Substitutions in a minibinder against a Comamonadaceae DUF3168 protein

The target was a DUF3168 domain-containing protein from Comamonadaceae, possibly a single domain of it. The site combined the N-terminal helical region with nearby loops and a short stretch of strand.

Target sequence: MSIDTLLFATLGPLVDGRAYPDVAAQGSELPRIVHQQIAGMGLAYAEGTLPDNENVRVQVVTWGLARLEVTELAKRVEEAVLAAPGWQAEPLGGRTSIYEPETQRYGARQDFSIWAPR

Starting minibinder, 94 residues: MSEELKEVLNDFLKKRGYGYKVEALSYRKDGDEVAYVVKIKKGKEIRALAFALDKDGNLSVISPDPEGILEEFKEKDPETFKKFLKLHKKIMSQ

Modelled complex:
Amino acid sequence: MSIDTLLFATLGPLVDGRAYPDVAAQGSELPRIVHQQIAGMGLAYAEGTLPDNENVRVQVVTWGLARLEVTELAKRVEEAVLAAPGWQAEPLGGRTSIYEPETQRYGARQDFSIWAPR
Amino acid sequence: MSEELKEVLNDFLKKRGYGYKVEALSYRKDGDEVAYVVKIKKGKEIRALAFALDKDGNLSVISPDPEGILEEFKEKDPETFKKFLKLHKKIMSQ
Repeated sequence: MSIDTLLFATLGPLVDGRAYPDVAAQGSELPRIVHQQIAGMGLAYAEGTLPDNENVRVQVVTWGLARLEVTELAKRVEEAVLAAPGWQAEPLGGRTSIYEPETQRYGARQDFSIWAPR
Repeated sequence: MSEELKEVLNDFLKKRGYGYKVEALSYRKDGDEVAYVVKIKKGKEIRALAFALDKDGNLSVISPDPEGILEEFKEKDPETFKKFLKLHKKIMSQ
């Protein structure tokens, strides 16, 4: 099961399925979540074989029309990621507030370290 | 397709007496599997079920499911689960 499948299933409940890798679907409504895999720890056994699990760093951005809505939803994002049974996750710091003036959207970004099946 | 999947899950939930109704269902195909996200409601209580089905119909529970709803869906009502799998396989073939 891929990390993107696990992310959709974990985050989608919070946003009526509006959780997307990398780029949100064109015309998608708010609130929505965009997640992106970024560098994680690369691990190999001494003999050069790979472990069954991998570490990925995942950036999660919650987007919405109002700061309070986005902040509350992002708290639920943290809770959902940490509680998900399909991986082991920890936060890499707290939420960062973001605002995009061109689209007038409020955002909250938080990164996670996730150990999931390769 | 989402409305048909909702109806099948509603039939299961009604037969098992859980008291929940499916309010929304989203799905996403990702390679050889489809992830399903389902919002269920009982009165003012709103919960989510999330699971994946692979190409062979193996179910993986992803959301917390303390009542075992998804496990019962697969094991206790195979007729209704088969109806869901037919729709799932149609999604897989697209």

Structures and binding changes alike were computed, not measured in the lab. The starting binder faced the site with three strands and a loop. Each mutant was made from the running best, initially the starting design, and compared with it. All substitutions were in the binder, and target residues are always labelled as such.

1. Glu33 to Asp with Ala35 to Tyr was predicted to bind far worse. On the second strand, Glu33 had hydrogen-bonded to target Thr5 and the backbone of target Ser2, while Ala35 lay against target Phe8. The mutant could not be placed reliably on the target, and neither substitution could be blamed alone.

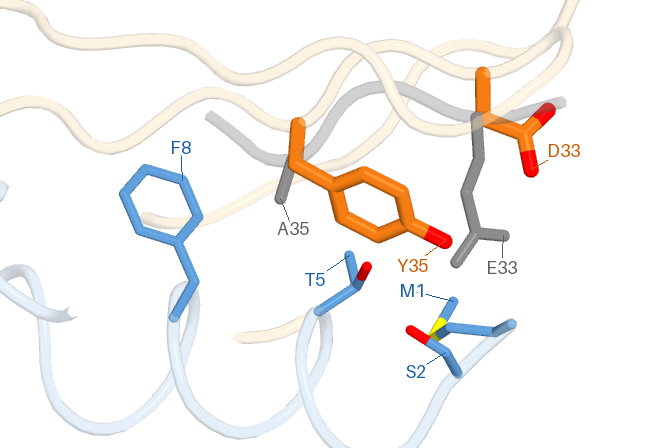
Glu33 to Asp and Ala35 to Tyr, with old side chains gray, new ones orange, and target Met1, Ser2, Thr5 and Phe8 blue. Throughout, dashed lines are the polar contacts of just the one model drawn; a bond that most other predictions lack is treated as absent in the text.

2. Arg28 to Glu with Ala50 to Leu gave a large predicted loss. Arg28, on the first strand, had touched target Phe8 and Tyr20 and hydrogen-bonded to the target backbone at Gly17 and Ala19. Ala50, on the third, had met target Ala9. No dependable complex emerged, so the charge reversal, the added bulk or both could have been responsible.

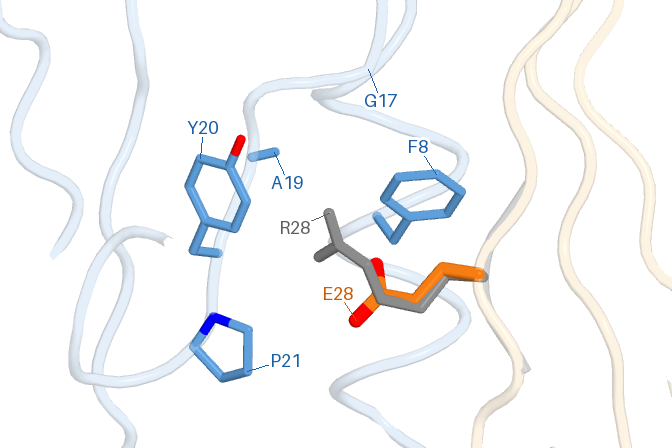
Arg28 to Glu, overlaid on the earlier design's pose, near target Phe8, Gly17, Ala19 and Tyr20.

3. Arg28 to Val with Ala35 to Leu scored far below the running best. Both original residues had contacted target Phe8, and the mutant's binding mode was uncertain. Valine cannot make arginine's side-chain hydrogen bonds and leucine needs more room than alanine, but the pairing did not separate these effects.

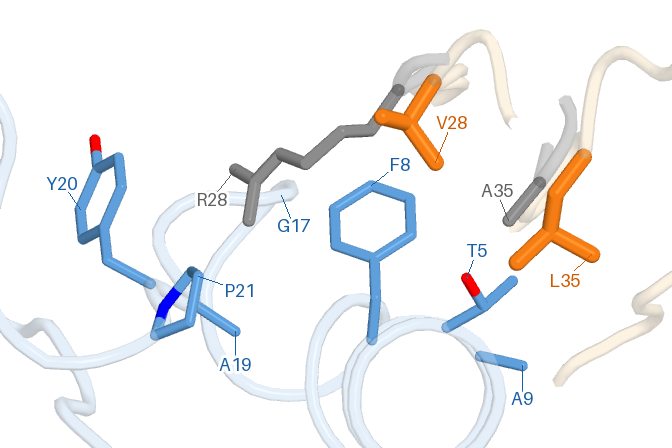
Arg28 to Val and Ala35 to Leu, with target Thr5, Phe8, Ala19 and Tyr20.

4. Arg28 to Thr with Ala35 to Val was strongly disfavored by the calculation. No trustworthy geometry replaced the old contacts around target Phe8. Threonine may have been too short to reach the target backbone, or branched valine too wide for alanine's place.

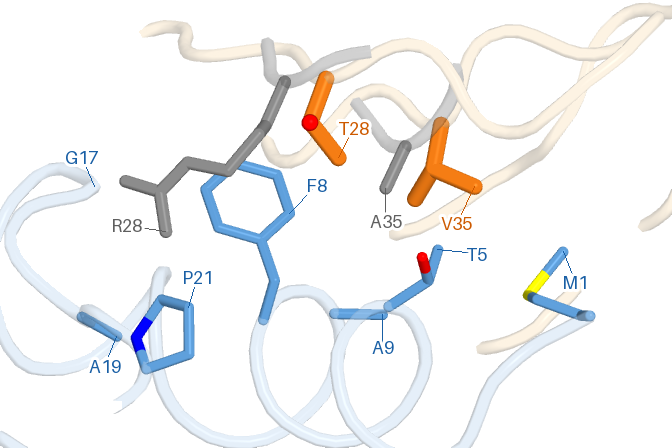
Arg28 to Thr and Ala35 to Val, with target Thr5, Phe8, Gly17 and Ala19.

5. Ser26 to Glu left predicted affinity about the same. This first-strand position traded a hydrogen bond to the backbone of target Asp16 for contact with target Gly17, and binder Asp30 lost its bond to the backbone of target Thr5. The serine's bond appeared replaceable, but the substitution was not kept.

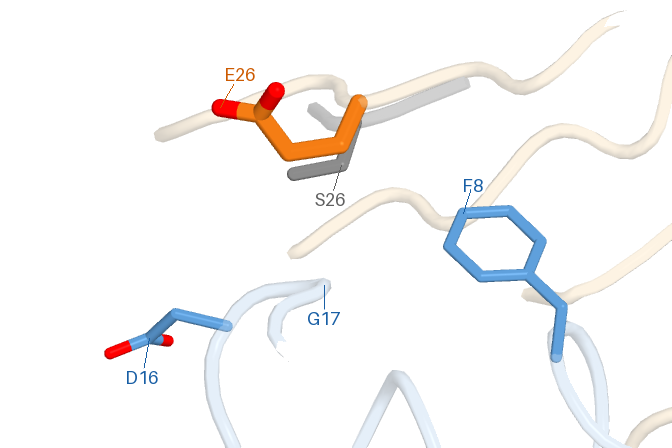
Ser26 to Glu beside target Phe8, Asp16 and Gly17.

6. Glu33 to Leu scored level with the running best and was not carried forward. Leucine stayed against target Met1 but gave up the hydrogen bonds to target Ser2 and Thr5. Binder Asp30 rearranged its contacts with those same residues, which may have compensated.

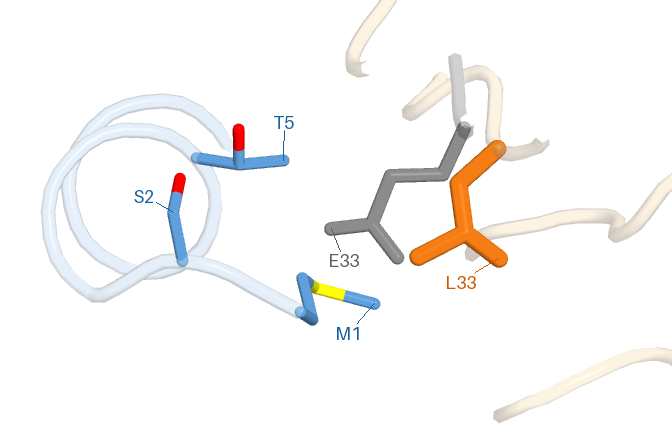
Glu33 to Leu beside target Met1, Ser2 and Thr5.

7. Val37 to Trp was predicted to bind much worse. From the second strand, valine had rested on target Phe8, Gly12 and Pro13, and the mutant found no convincing placement. Glycine lets a partner come close to a helix, so the large indole ring probably had too little room.

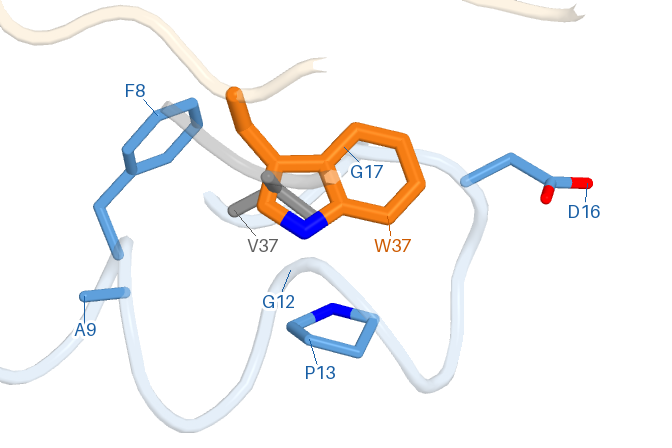
Val37 to Trp with target Phe8, Gly12, Pro13 and their neighbours.

8. Glu33 to Lys with Val37 to Met brought a steep predicted loss. The original residues had covered the target's N-terminus and its helical surface around Gly12. With the new arrangement unresolved, the contacts could not show whether the reversed charge or the longer hydrophobic chain mattered more.

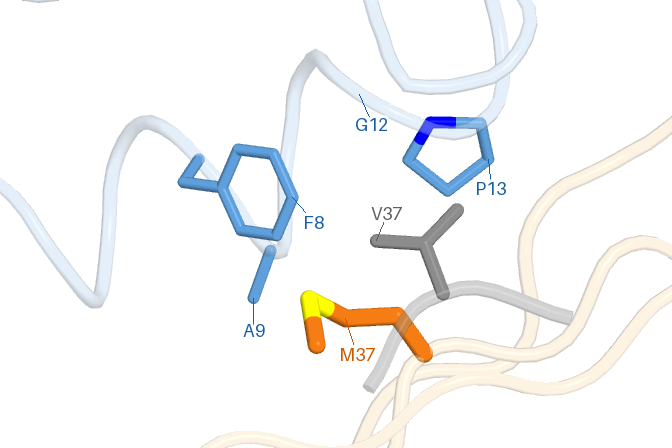
Val37 to Met in the double mutant, with target Phe8, Ala9, Gly12 and Pro13.

9. Val37 to Met alone also scored far below the running best, so the previous loss did not require Lys33. Again there was no reliable complex. Since methionine and tryptophan are both hydrophobic, valine's compact shape seemed to be what suited target Gly12 and Pro13.

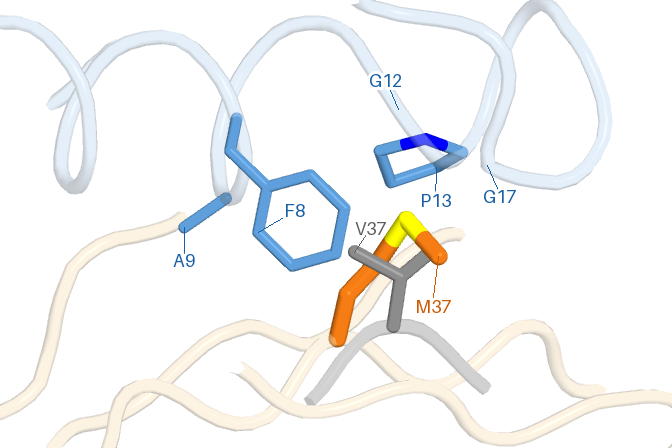
Val37 to Met alone, with target Phe8, Ala9, Gly12, Pro13 and Gly17.

10. With Ala50 to Met, predicted affinity was much lower. Ala50 had faced target Ala9, and two alanines in contact imply closely spaced backbones. Methionine plausibly forced them apart, although the mutant's position was too uncertain to confirm this.

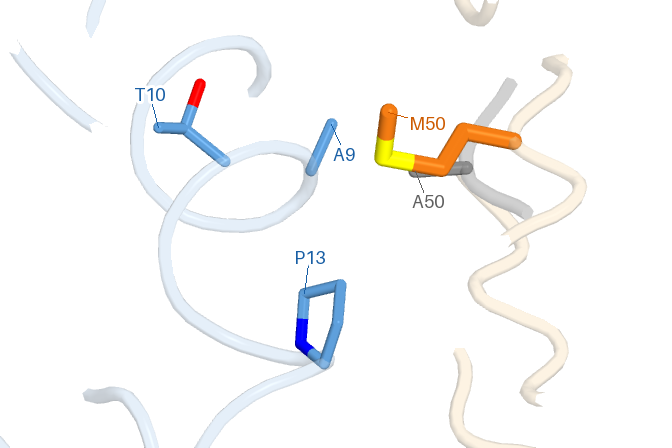
Ala50 to Met near target Ala9, Thr10 and Pro13.

11. Ala35 to Gln was heavily disfavored by the calculation. A methyl group against target Phe8 became a longer, polar side chain, and no clear binding mode remained. Crowding or burial of an unpaired amide could explain the result.

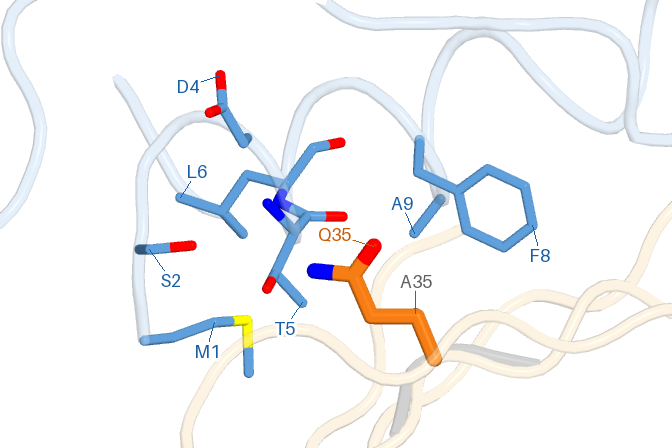
Ala35 to Gln, overlaid on the earlier design's pose, near target Thr5, Phe8 and Ala9.

12. Ala35 to Leu produced a large predicted loss as well. Leucine is chemically suited to an aromatic ring like that of target Phe8, yet this mutant also lacked a dependable placement. Size was the likeliest common problem, since every mutant that enlarged Ala35 had fared badly.

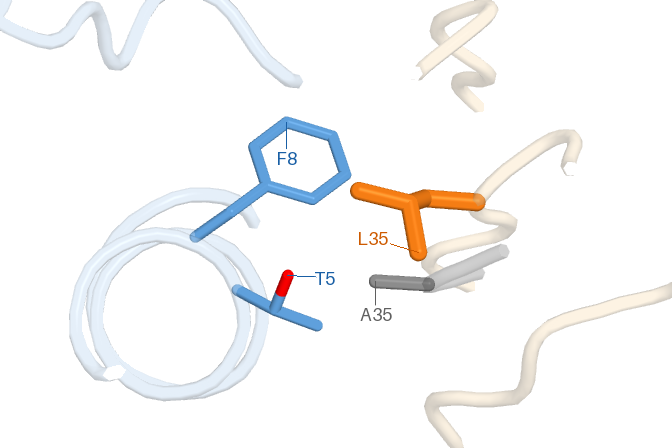
Ala35 to Leu beside target Thr5 and Phe8.

13. Arg28 to Gln was predicted to bind far better and became the running best. Glutamine kept the contact with target Phe8 and hydrogen-bonded to target Thr5, giving up target Gly17, Ala19 and Tyr20. Binder Ser26 now touched target Phe8 and binder Asp30 reached target Met1, while several bonds to the target backbone disappeared. These exchanges did not clearly explain the gain, but a shorter, neutral amide may have been easier to bury than arginine's charge.

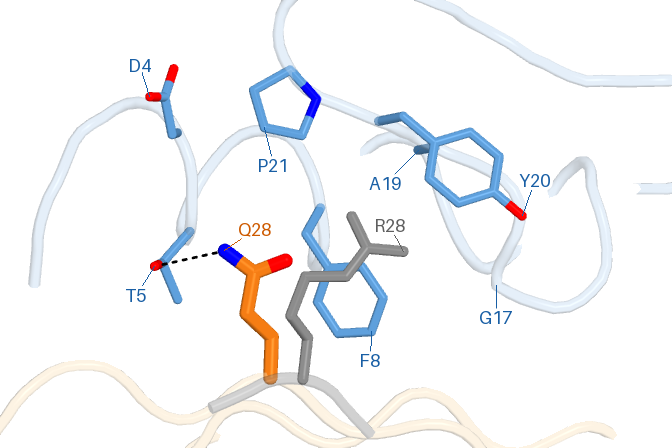
Arg28 to Gln among target Thr5, Phe8, Gly17, Ala19 and Tyr20.

14. Asp30 to Phe with Ala48 to Asn gave a predicted gain, and both joined Gln28 in the running best. On the first strand, Asp30 had hydrogen-bonded to target Ser2 and Thr5, whereas phenylalanine lay across target Asp4, Thr5, Phe8 and Pro21. Binder Gln28 moved its hydrogen bond from target Thr5 to the backbone of target Ala19. Position 48, on the third strand, touched target Pro13 before and after. The aromatic packing was a plausible benefit, but neither substitution was tested alone.

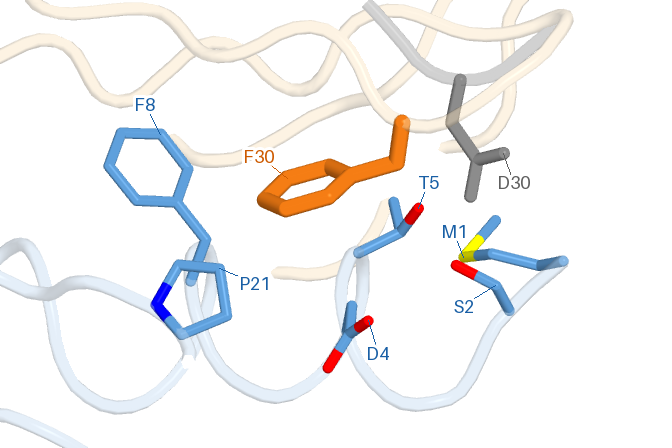
Asp30 to Phe with target Ser2, Asp4, Thr5, Phe8 and Pro21.

15. Ala24 to Lys made no appreciable difference to predicted binding and was not retained. This first-strand alanine had no consistent contact with the target, and lysine only grazed target Asp16. Opposite charges meeting loosely at the rim probably added little.

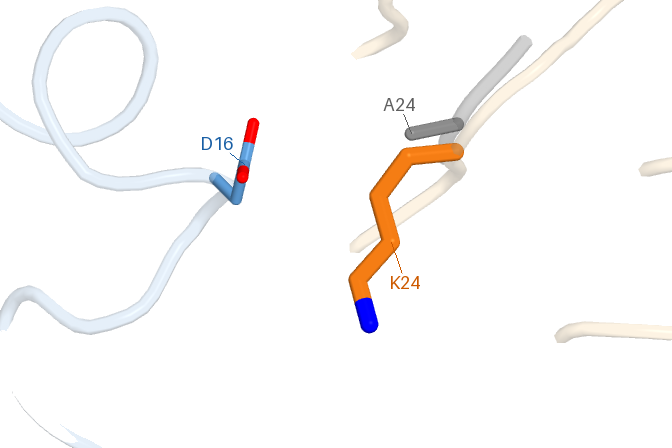
Ala24 to Lys near target Asp16.

16. Phe30 to Lys scored far below the running best. Lysine formed a salt bridge with target Asp4 but abandoned target Thr5, Phe8 and Pro21. Binder Ser26 also lost its bond to target Asp16, and binder Ile62 its contact with target Leu6. The ion pair apparently could not replace the ring's nonpolar packing.

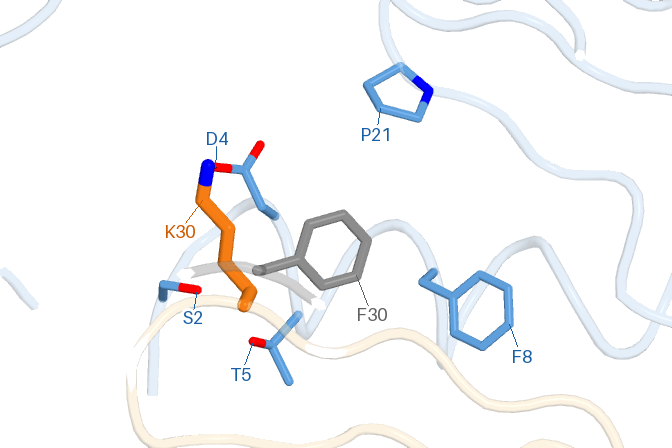
Phe30 to Lys with target Asp4, Thr5, Phe8 and Pro21.

17. With Ile62 to Leu, predicted affinity was higher, and this mutant became the running best. The loop residue still touched target Met1 and Ala9 but no longer target Leu6. The contacts did not account for the gain, though leucine's different branching may have fitted more comfortably.

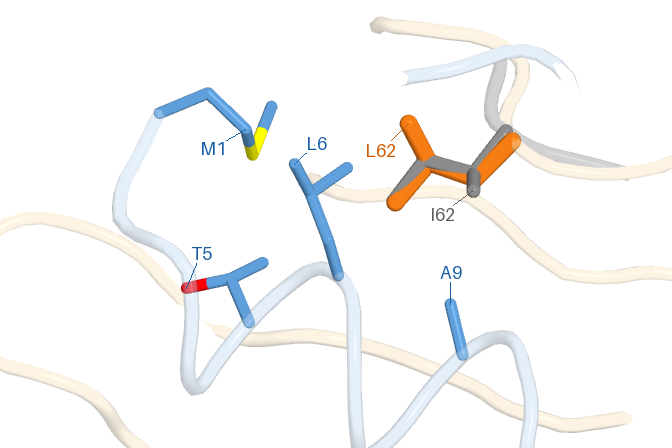
Ile62 to Leu beside target Met1, Thr5, Leu6 and Ala9.

18. Phe30 to Gln was predicted to bind far worse. Glutamine retained only the contact with target Asp4. A neutral polar residue had now fared like the charged lysine, suggesting that the loss came from uncovering the patch around target Phe8 and Pro21.

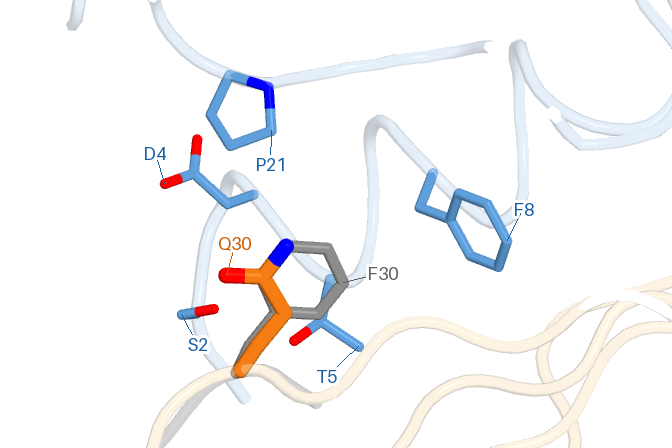
Phe30 to Gln with target Asp4, Thr5, Phe8 and Pro21.

19. Gln28 to Lys caused a large predicted loss. Like glutamine, lysine touched target Phe8 and hydrogen-bonded to the backbone of target Ala19. Binder Phe30 lost target Pro21, while binder Val37 gained target Ala9. These small shifts hardly explained the outcome, but together with the arginine result it suggested that a long, positively charged side chain was costly here.

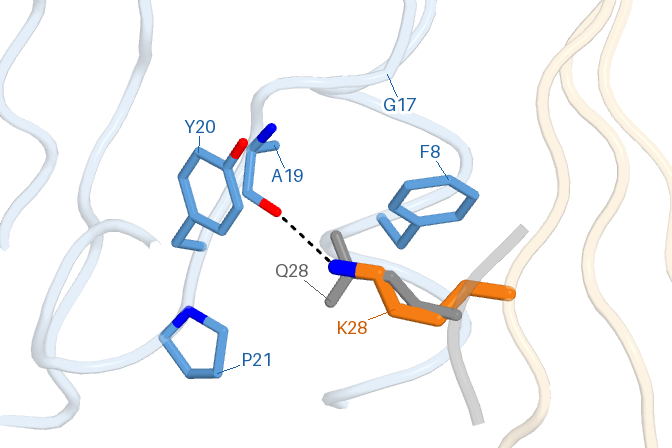
Gln28 to Lys among target Phe8, Gly17, Ala19, Tyr20 and Pro21.

The best design overall was mutant 17, carrying Arg28 to Gln, Asp30 to Phe, Ala48 to Asn and Ile62 to Leu. It was predicted to bind far better than the start, with a confidently modelled interface.

Final sequence: MSEELKEVLNDFLKKRGYGYKVEALSYQKFGDEVAYVVKIKKGKEIRNLAFALDKDGNLSVLSPDPEGILEEFKEKDPETFKKFLKLHKKIMSQ

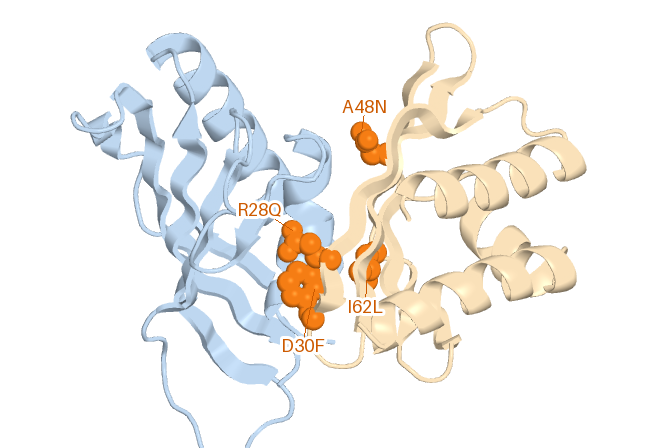
The whole final complex, with the target pale blue, the binder pale orange and side chains that differ from the start as orange spheres.

The predictions favored a close, largely nonpolar fit around target Phe8. On the binder, that meant alanine at 35 against target Phe8, alanine at 50 against target Ala9, and compact valine at 37 beside target Pro13. Next to this core they favored neutral glutamine at 28, bonded to the backbone of target Ala19, and phenylalanine at 30, covering target Phe8 and Pro21. Leucine was preferred to isoleucine at 62.

The edges appeared more forgiving, since Lys24, Glu26 and Leu33 each changed little, and Asn48 was accommodated without a demonstrated benefit of its own. Binder Lys39 kept a salt bridge with target Asp16 and binder Ala52 a contact with target Met1, but neither was varied. The calculations argued against larger side chains at 35, 37 and 50, positive charge at 28, and polar replacements for the ring at 30, even one that gained a salt bridge.